A tryptophan stands in the middle of this binding site, on a helix, with a valine and a leucine just after it and a glutamate and an arginine a little further on. What should a binder place against a surface that is greasy in one spot and charged in the next? The target is a DUF2508 family protein from Paenibacillaceae, and the binder is a small protein of 85 residues. Structures and verdicts alike are in silico predictions, resting on how a model judges the interface; nothing here is measured.

Target sequence: MNHIQTAYLKMKAAYNQAFAAENWDLVEQLEDEYIEAEIALVNWAIDQAVNTGLMSQEEEKNLRTRWVLESYRDKIISLALRMSA

Starting binder sequence: MSKKEVEEFIEKVKKEFKKLKGYKRVRFVERIIHYLEKKGIGFYEIKFKSDDNIEVIIYIKSSEGDVLPLKLPLDLKEARKVIKQ

Here is the predicted structure of the unmutated complex.
């Protein structure tokens, strides 16, 4: 598992734990770092898919425009975490 | 929550939403949805006004059985500025 995947999982765990505990101050404190780690993972996963030659420029553009929506982002993240398995 | 408490929650969310922009608004809206779903009192839909503009409509149920809407417009063009194009 590379450092991008590890950083994401660390931040996701911390954020979700704070959320479950309803510690809203901590959720707000963690949010920026969590968002940064998530963006890095998504960009890494998209770059890997493009580098394999499996994705056209138009498919890449569509993916990069839609991932800001949670359902699309979750699918990309799920794939990204399986890439190192 | 009573109907009055839902109305107060809606006004508080609108106020906080106005302080944010771009991808932070997207993530804030997601956090509100997750909170309401955890409490079992909310659901949502997304209306695409264009490729770059959506409206998230969050429906919140009061203990009296009222369903009150919270409409939050999102500028996806601005949100995408957090990713490399």
């Amino acid at each position: 598992m590379n450092h991008i995947q590890t950083a994401y999982l660390k931040m996701k765990a911390a954020y979700n734990q704070a959320f479950a505990a309803e510690n809203w101050d901590l959720v707000e404190q963690l949010e920026d770092e969590y968002i940064e780690a998530e963006i890095a993972l998504v960009n890494w996963a998209i770059d890997q898919a493009v580098n394999t030659g499996l994705m056209s420029q138009e498919e890449e553009k569509n993916l990069r425009t839609r991932w800001v929506l949670e359902s699309y982002r979750d699918k990309i993240i799920s794939l990204a975490l399986r890439m190192s398995a | 929550m009573s109907k009055k408490e839902v109305e107060e929650f809606i006004e508080k969310v609108k106020k906080e939403f106005k302080k944010l922009k771009g991808y932070k608004r997207v993530r804030f809206v997601e956090r509100i949805i997750h909170y309401l779903e955890k409490k079992g009192i909310g659901f949502y839909e997304i209306k695409f006004k264009s490729d770059d503009n959506i409206e998230v409509i969050i429906y919140i149920k009061s203990s009296e059985g009222d369903v009150l809407p919270l409409k939050l417009p999102l500028d996806l063009k601005e949100a995408r500025k957090v990713i490399k194009q």

The tryptophan is the target's Trp67, followed by Val68, Leu69, Glu70 and Arg73. Across from them lie the target's Phe19 and Trp24, and a run of acids: Glu22, Glu28, Glu31, Asp32 and Glu38. In the starting design, the binder's second helix does most of the work. Its Tyr23 touches Trp67, its Glu30 pairs with Arg73, and its Lys24, Arg27, Arg31 and Lys39 each pair with an acid. The third helix adds Leu76, Arg80, Val82 and Ile83 around Trp67 and Val68. This design is the first reference, and a replacement is carried forward only when its variant is predicted to bind better.

Q: On the binder's third helix, Leu76 rests against the target's Val68 and Leu69. The first trial makes the replacement Leu76 to Ile. How does the variant bind compared with the reference?

A: It is predicted to bind about as well, so the reference stays as it is. Ile76 keeps Val68 but loses Leu69, while the binder's Lys38 picks up a contact with Phe19. The likely reason for the tie is that one greasy side chain gives way to another of the same size.

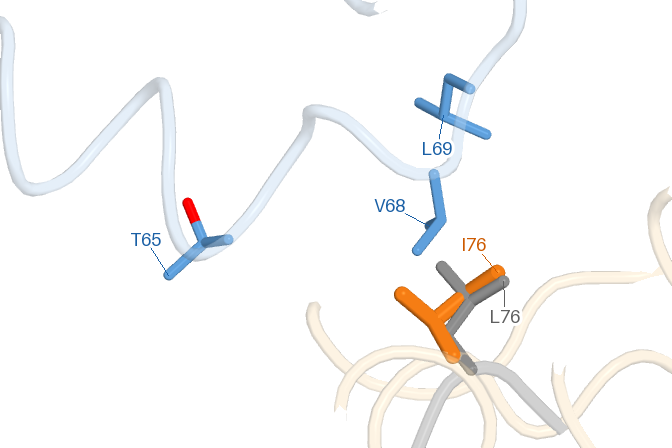
The binder's Leu76 to Ile, with the old side chain in gray, the new one in orange and the target's Thr65, Val68 and Leu69 in blue. These views use one predicted model apiece and draw its polar contacts as dashes; the discussion ignores those that don't recur across predictions.

Q: The next trial makes two replacements, Arg27 to Lys and Ile83 to Leu. Arg27, on the second helix, touches the target's Ile35 and pairs with Glu38, though Arg73, a like charge, is close by. Ile83, near the end of the third helix, touches Trp67. Could the pair strengthen binding?

A: Yes, the prediction is better binding, and both replacements join the reference. Lys27 keeps every contact Arg27 had. Leu83 still touches Trp67 and adds Asn43, and the binder's Tyr23 now reaches Arg73. The extra greasy contact at 83 may help, but the two changes arrive together and neither can claim the gain.

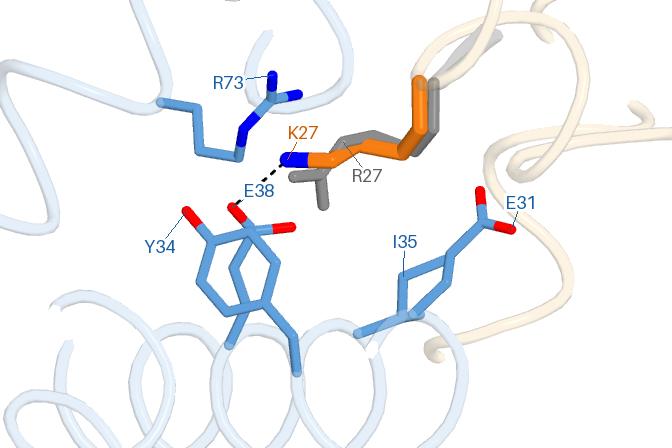
The binder's Arg27 to Lys beside the target's Glu31, Tyr34, Ile35, Glu38 and Arg73.

Q: Now Lys27 to His and Glu30 to Asn are tried together. Lys27 pairs with the target's Glu38; Glu30, one helical turn along, pairs with Arg73 and lies against Glu70, a like charge. Where should this variant rank against the reference?

A: Far below it, by prediction, and the reference is unchanged. His27 turns to new neighbors, touching Tyr15, Glu31, Tyr34 and Ile35 and hydrogen-bonding to Glu31, but it no longer pairs with Glu38. Asn30 makes only faint contact with Glu70 and Arg73. Two salt bridges vanish at once, a plausible cause, though the trial cannot say which loss matters more.

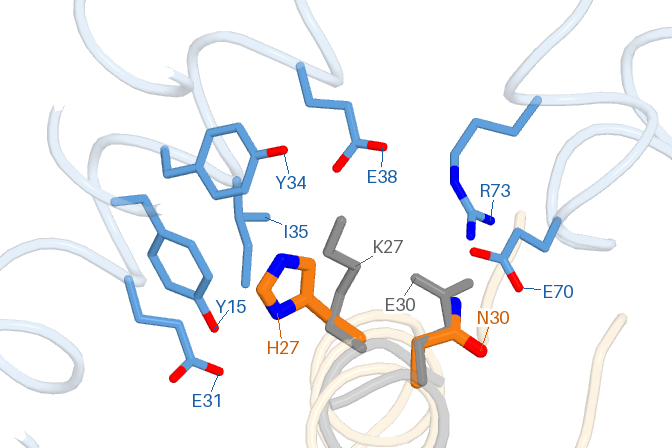
The binder's Lys27 to His and Glu30 to Asn, with the target's Tyr15, Glu31, Tyr34, Ile35, Glu38, Glu70 and Arg73.

Q: Toward the end of the second helix, the binder's Lys39 forms a salt bridge with the target's Glu22. How does Lys39 to Gln stack up against the reference?

A: Behind it, the model predicts, so Lys39 stays. Gln39 has only a slight brush with Glu22. Glutamine is polar but carries no charge, so it probably cannot replace the attraction between lysine and an acid.

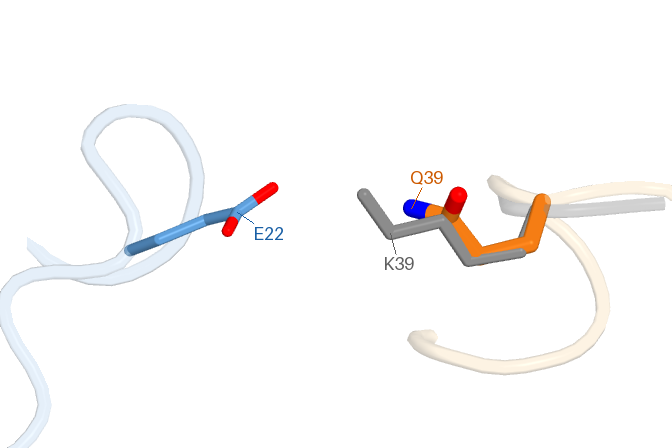
The binder's Lys39 to Gln near the target's Glu22.

Q: Next come Glu30 to Gln and Leu76 to Lys, made together. Glu30 pairs with Arg73 beside Glu70, and Leu76 lies on Val68 and Leu69. Does this pair compromise binding?

A: Yes, and severely, according to the prediction; the reference holds. The model cannot place this variant on the target with any assurance, so there are no new contacts to interpret. One replacement removes a negative charge and the other puts a positive one where a greasy side chain sat. Either could be at fault, and this trial does not separate them.

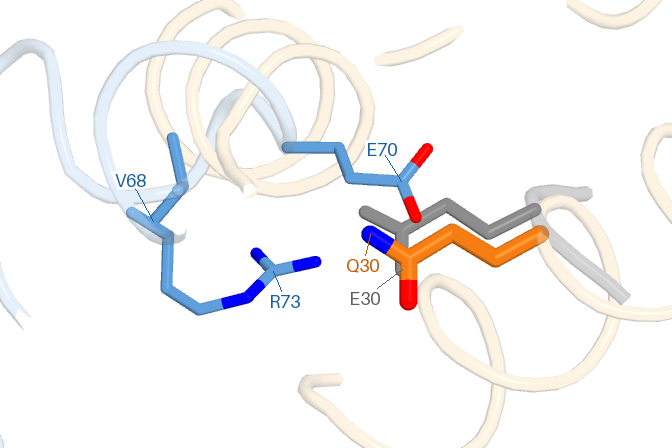
The binder's Glu30 to Gln, with the variant laid onto the earlier design's pose, beside the target's Val68, Glu70 and Arg73.

Q: The binder's Arg31, on the second helix, touches the target's Phe19 and Val27 and pairs with Glu31. Is Arg31 to Tyr an improvement?

A: No, it is a large predicted step back, and Arg31 remains. Tyr31 lies against Phe19 and Trp24, so it does find aromatic company, but the salt bridge with Glu31 is gone. The binder's Lys39 loses its pairing with Glu22 as well. The likely lesson is that ring contacts do not make up for a missing positive charge beside these acids.

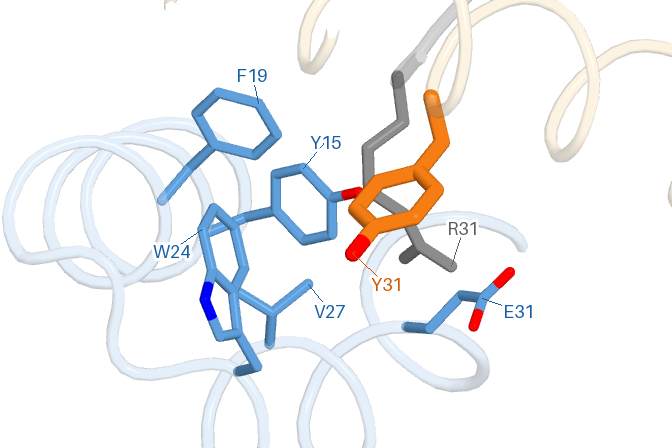
The binder's Arg31 to Tyr among the target's Tyr15, Phe19, Trp24, Val27 and Glu31.

Q: The binder's Lys38, also on the second helix, hydrogen-bonds to the backbone of the target's Ala20. How does Lys38 to Met bind compared with the reference?

A: Just about equally well, by prediction, and the reference does not change. Met38 gives up the hydrogen bond and instead touches Phe19 and Glu22, while the binder's Tyr23 loses its contact with Arg73. Greasy contact probably stands in for the lost polar one.

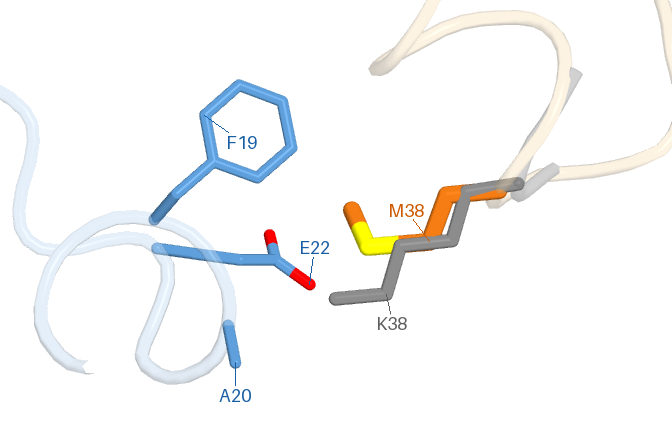
The binder's Lys38 to Met near the target's Phe19, Ala20 and Glu22.

Q: Here Glu30 to Tyr is joined by Phe48 to Lys. Glu30 again offers its charge to Arg73, while Phe48, on the binder's first strand, rests on the target's Leu69. Could this pair strengthen binding?

A: No, binding is predicted to weaken, and neither replacement is kept. The binder also docks differently. Tyr30 touches Ile35, Glu38, Val68 and Arg73 and hydrogen-bonds to Glu38, while Lys48 ends up near Arg66, a like charge. More contacts at position 30 do not rescue the variant, perhaps because tyrosine cannot pair with Arg73 as an acid does. The share owed to Lys48 stays unknown.

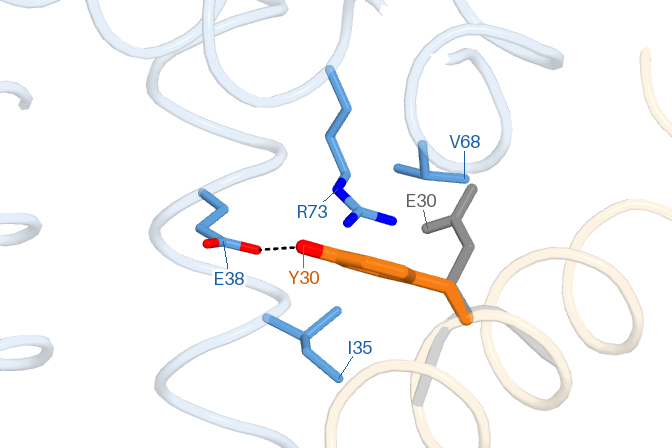
The binder's Glu30 to Tyr, with the old binder laid onto the new pose, near the target's Ile35, Glu38, Val68 and Arg73.

Q: The next trial pairs Lys24 to Leu with Leu83 to Val. Lys24, early in the second helix, forms a salt bridge with the target's Asp32; Leu83 touches Asn43 and Trp67. Where does the variant rank?

A: Far below the reference, the model predicts, and the reference stands. Leu24 only grazes Ile35, and Val83 holds no lasting contact with the target. The binder's Tyr23 and Arg80 also lose contacts, with Arg73 and Val68 respectively. Contact thins out at several places, but the trial does not show which replacement starts it.

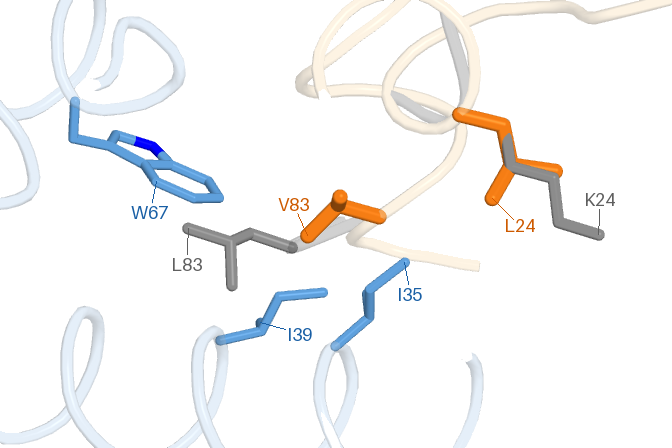
The binder's Leu83 to Val and Lys24 to Leu, with the old binder laid onto the new pose, near the target's Ile35, Ile39 and Trp67.

Q: Now Glu30 to Gln is tried alone. The two side chains are almost the same size, and glutamine lacks the charge that sits uneasily beside the target's Glu70. How does it stack up against the reference?

A: Far behind, by prediction, so Glu30 stays. Gln30 still lies against Glu70 and hydrogen-bonds to Arg73, but the salt bridge is gone. With size nearly constant, the lost negative charge is the likeliest cause, and pairing with Arg73 seems to outweigh any discomfort near Glu70.

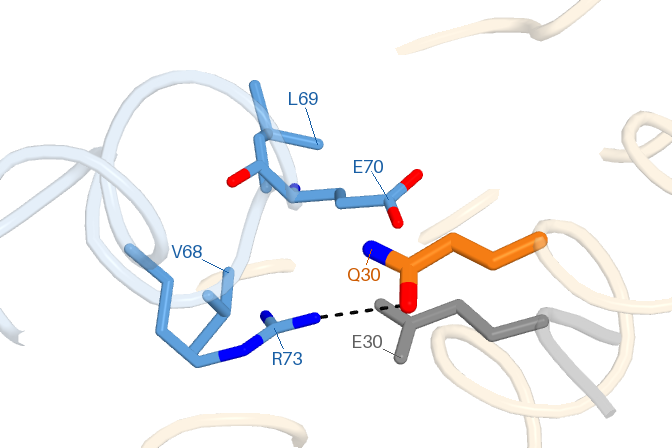
The binder's Glu30 to Gln beside the target's Val68, Leu69, Glu70 and Arg73.

Q: Arg31 to Glu comes together with Ile54 to Leu. Arg31 pairs with the target's Glu31, and Ile54, on the binder's second strand, makes slight contact with Leu69. Does this compromise binding?

A: Yes, badly, in the model's prediction, and the reference is kept. Glu31 of the binder finds no stable partner, and the whole binder shifts. Leu54 does settle on Leu69, but the binder's Tyr23, Lys27 and Tyr35 lose contacts with Ile39, Ile35 and Trp24. An acid facing the target's acids is probably repelled, though the companion replacement leaves some doubt.

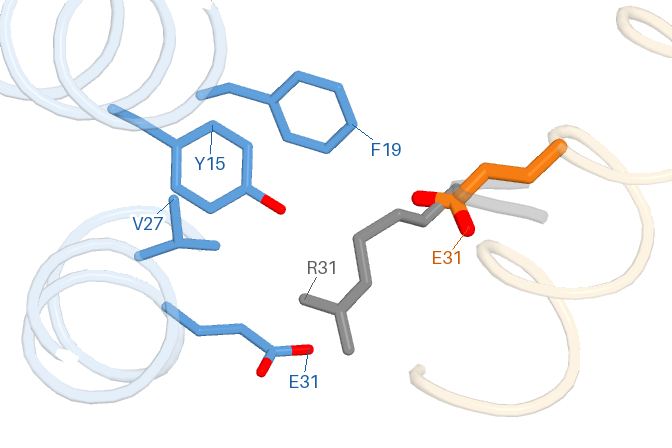
The binder's Arg31 to Glu near the target's Tyr15, Phe19, Val27 and Glu31.

Q: Near the end of the third helix, the binder's Leu83 touches the target's Asn43 and Trp67. Is Leu83 to Lys an improvement?

A: No, but it is no setback either: binding is predicted to stay about level, and Leu83 is retained. Lys83 makes no lasting contact with the target. This edge of the interface apparently contributes little that the rest cannot supply.

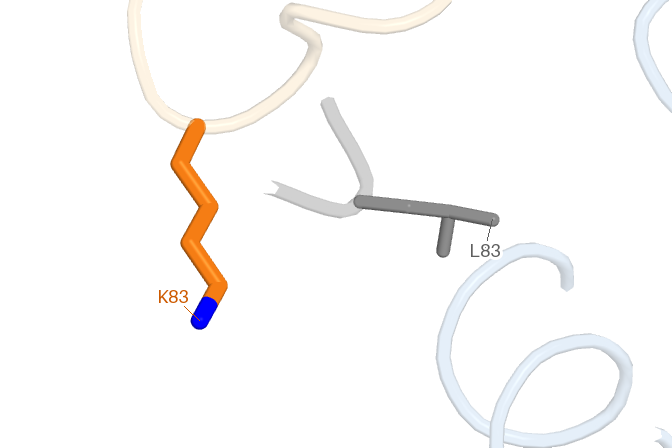
The binder's Leu83 to Lys, with the old binder laid onto the new pose and no target residue close enough to be drawn.

Q: The binder's Ala79, on the third helix, lies lightly against the target's Trp67 and Val68. How does Ala79 to Ser bind compared with the reference?

A: More weakly, by prediction, and Ala79 stays. Ser79 actually rests more firmly on Val68, yet the binder's Tyr23 loses Ile39 and Arg73. A polar group against a greasy patch may be unwelcome, but the contacts explain this result only in part.

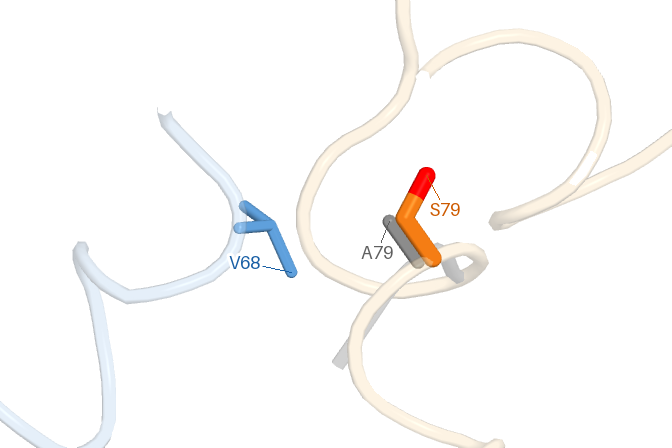
The binder's Ala79 to Ser beside the target's Val68.

Q: The binder's Leu20 sits in the loop before the second helix and has no lasting contact with the target. Could Leu20 to Arg strengthen binding?

A: Yes, better binding is predicted, and Arg20 joins Lys27 and Leu83 in the reference. It forms salt bridges with the target's Glu28 and Glu31. The binder's Arg31 now pairs with Glu28 too, and Leu83 reaches Arg64. The likely reason is simple: a positive charge arrives beside acids, at a place where little was at stake.

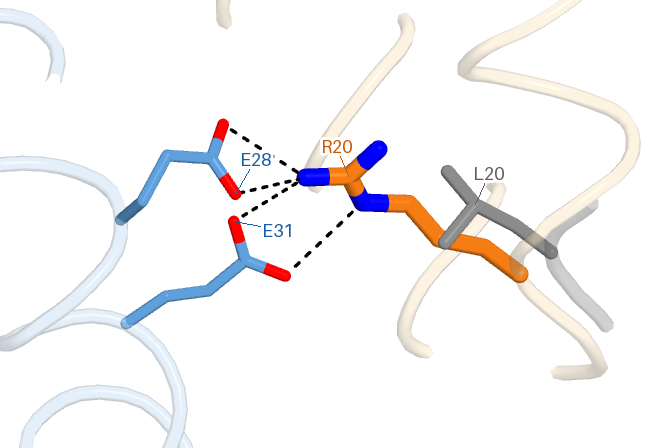
The binder's Leu20 to Arg beside the target's Glu28 and Glu31.

Q: The binder's His34, midway along the second helix, touches the target's Phe19 and hydrogen-bonds to Glu70. Where does His34 to Gly rank against this new reference?

A: Far below it, the model predicts, so His34 stays. Gly34 leaves only a trace of contact with Phe19. The binder's Arg20 and Arg31 both lose their pairing with Glu28, and Arg31 loses a hydrogen bond to Tyr15. Glycine has no side chain with which to fill the space or reach Glu70, which probably accounts for much of the loss.

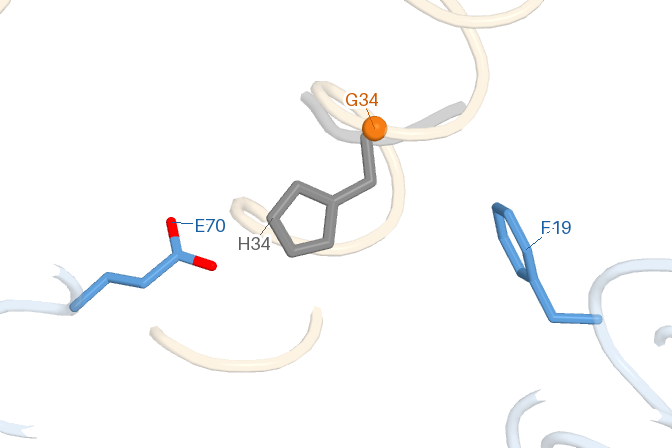
The binder's His34 to Gly near the target's Phe19 and Glu70.

Q: His34 to Gly returns, now with Asn53 to Tyr. His34 has the same two partners, Phe19 and Glu70, while Asn53, on the binder's second strand, has no lasting contact with the target. How does this pair stack up?

A: Behind the reference, by prediction, though not as far as the largest losses; nothing is carried forward. Gly34 again barely meets Phe19, Tyr53 finds no partner on the target, and the binder's Arg80 loses Val68. The missing histidine side chain remains the likely problem. Whether Tyr53 softens the loss cannot be read from the contacts.

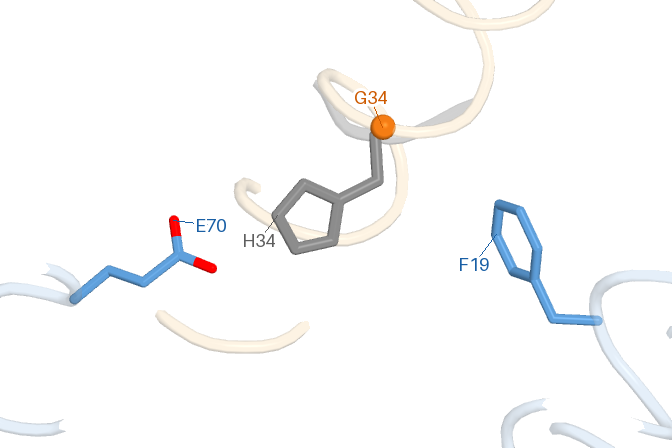
The binder's His34 to Gly, from the variant that also carries Asn53 to Tyr, near the target's Phe19 and Glu70.

Q: Lys24 to Glu is made together with Phe28 to Tyr. Lys24 pairs with the target's Asp32; Phe28, on the same helix, has no lasting contact with the target. Does the pair compromise binding?

A: No, binding is predicted to hold about level, and the reference is left alone. Glu24 now sits near Asp32, a like charge, and Tyr28 still meets nothing on the target. Charge alone would suggest a loss, so the contacts do not explain the tie. The salt bridge from Lys24 may simply matter little.

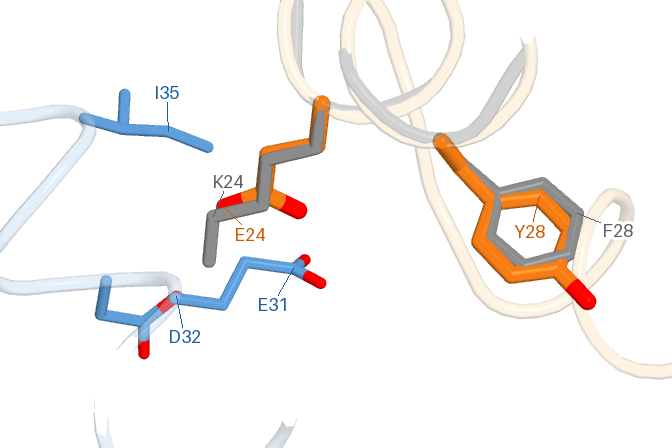
The binder's Lys24 to Glu and Phe28 to Tyr near the target's Glu31, Asp32 and Ile35.

Q: His34 to Gly appears once more, this time with Ser50 to Asp. Ser50, on the binder's first strand, has no lasting contact with the target, whereas His34 holds Phe19 and Glu70. Is the variant an improvement?

A: No, it is predicted to be far worse, and the reference remains. Neither Gly34 nor Asp50 keeps a stable contact with the target, and the binder's Arg31 loses its hydrogen bond to Tyr15. The emptied position 34 is again the probable weak point, with any effect of Asp50 unresolved.

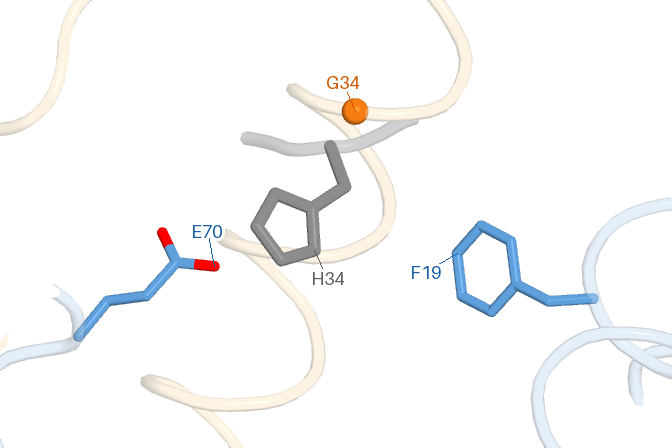
The binder's His34 to Gly, from the variant that also carries Ser50 to Asp, near the target's Phe19 and Glu70.

Q: Lys38 to Met is tried again, now with Lys61 to Arg. Lys38 hydrogen-bonds to the backbone of the target's Ala20; Lys61, on the binder's second strand, has no lasting contact with the target. How does the variant bind compared with the reference?

A: Much more weakly, the model predicts, and neither replacement is adopted. The binder shifts, and neither Met38 nor Arg61 holds the target. The binder's Arg20 loses Glu28, Tyr23 loses Ile39 and Arg31 loses Tyr15. Met38 alone leaves the earlier reference level, so the pairing or the new background may matter, but the contacts do not settle it.

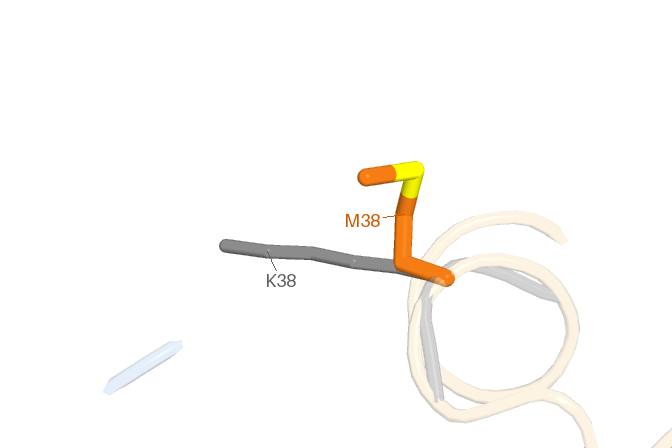
The binder's Lys38 to Met, with the old binder laid onto the new pose and no target residue close enough to be drawn.

So which design comes out on top? It is the one carrying Leu20 to Arg, Arg27 to Lys and Ile83 to Leu, and it is predicted to bind far better than the starting design.

Final binder sequence: MSKKEVEEFIEKVKKEFKKRKGYKRVKFVERIIHYLEKKGIGFYEIKFKSDDNIEVIIYIKSSEGDVLPLKLPLDLKEARKVLKQ

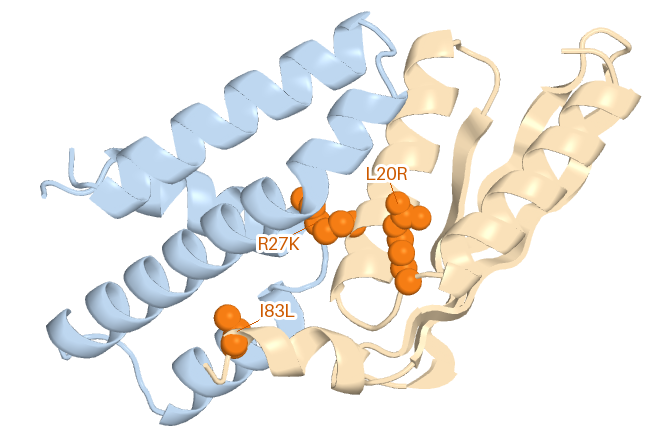
The whole final complex, with the target in pale blue, the binder in pale orange and the side chains that differ from the start as orange spheres.

What, then, does this target want from a binder? The predictions favor matching its charges first. Position 30 calls for an acid facing Arg73: glutamine alone fails badly there, and asparagine and tyrosine fail in company. Position 31 calls for a positive side chain among the target's acids, since tyrosine alone is a large loss and glutamate, tried with a second change, is another. Lysine at 39 serves Glu22 better than neutral glutamine does, and arginine at 20 opens new pairings with Glu28 and Glu31. Position 27 keeps the same contacts as arginine or lysine; histidine there is tested only beside a damaging change at 30.

Position 34 needs a real side chain between Phe19 and Glu70. Glycine loses every time, though no other substitute is tried. Around Trp67 and Val68, small or greasy residues look safest: isoleucine matches leucine at 76, and serine at 79 costs something. Tyr23, Arg80 and Val82 also meet this patch, but they are never replaced, so their importance is only inferred from their contacts.

Some positions appear forgiving. Position 83 tolerates lysine, position 24 accepts glutamate alongside a silent partner, and position 38 accepts methionine in one setting but not when joined by a change at 61. The predictions advise against trading a paired charge for a neutral look-alike at 30 or 39, placing an acid at 31, or emptying position 34. They also warn against judging by the number of contacts alone, because tyrosine at 30 and at 31 finds plenty of neighbors and still falls behind.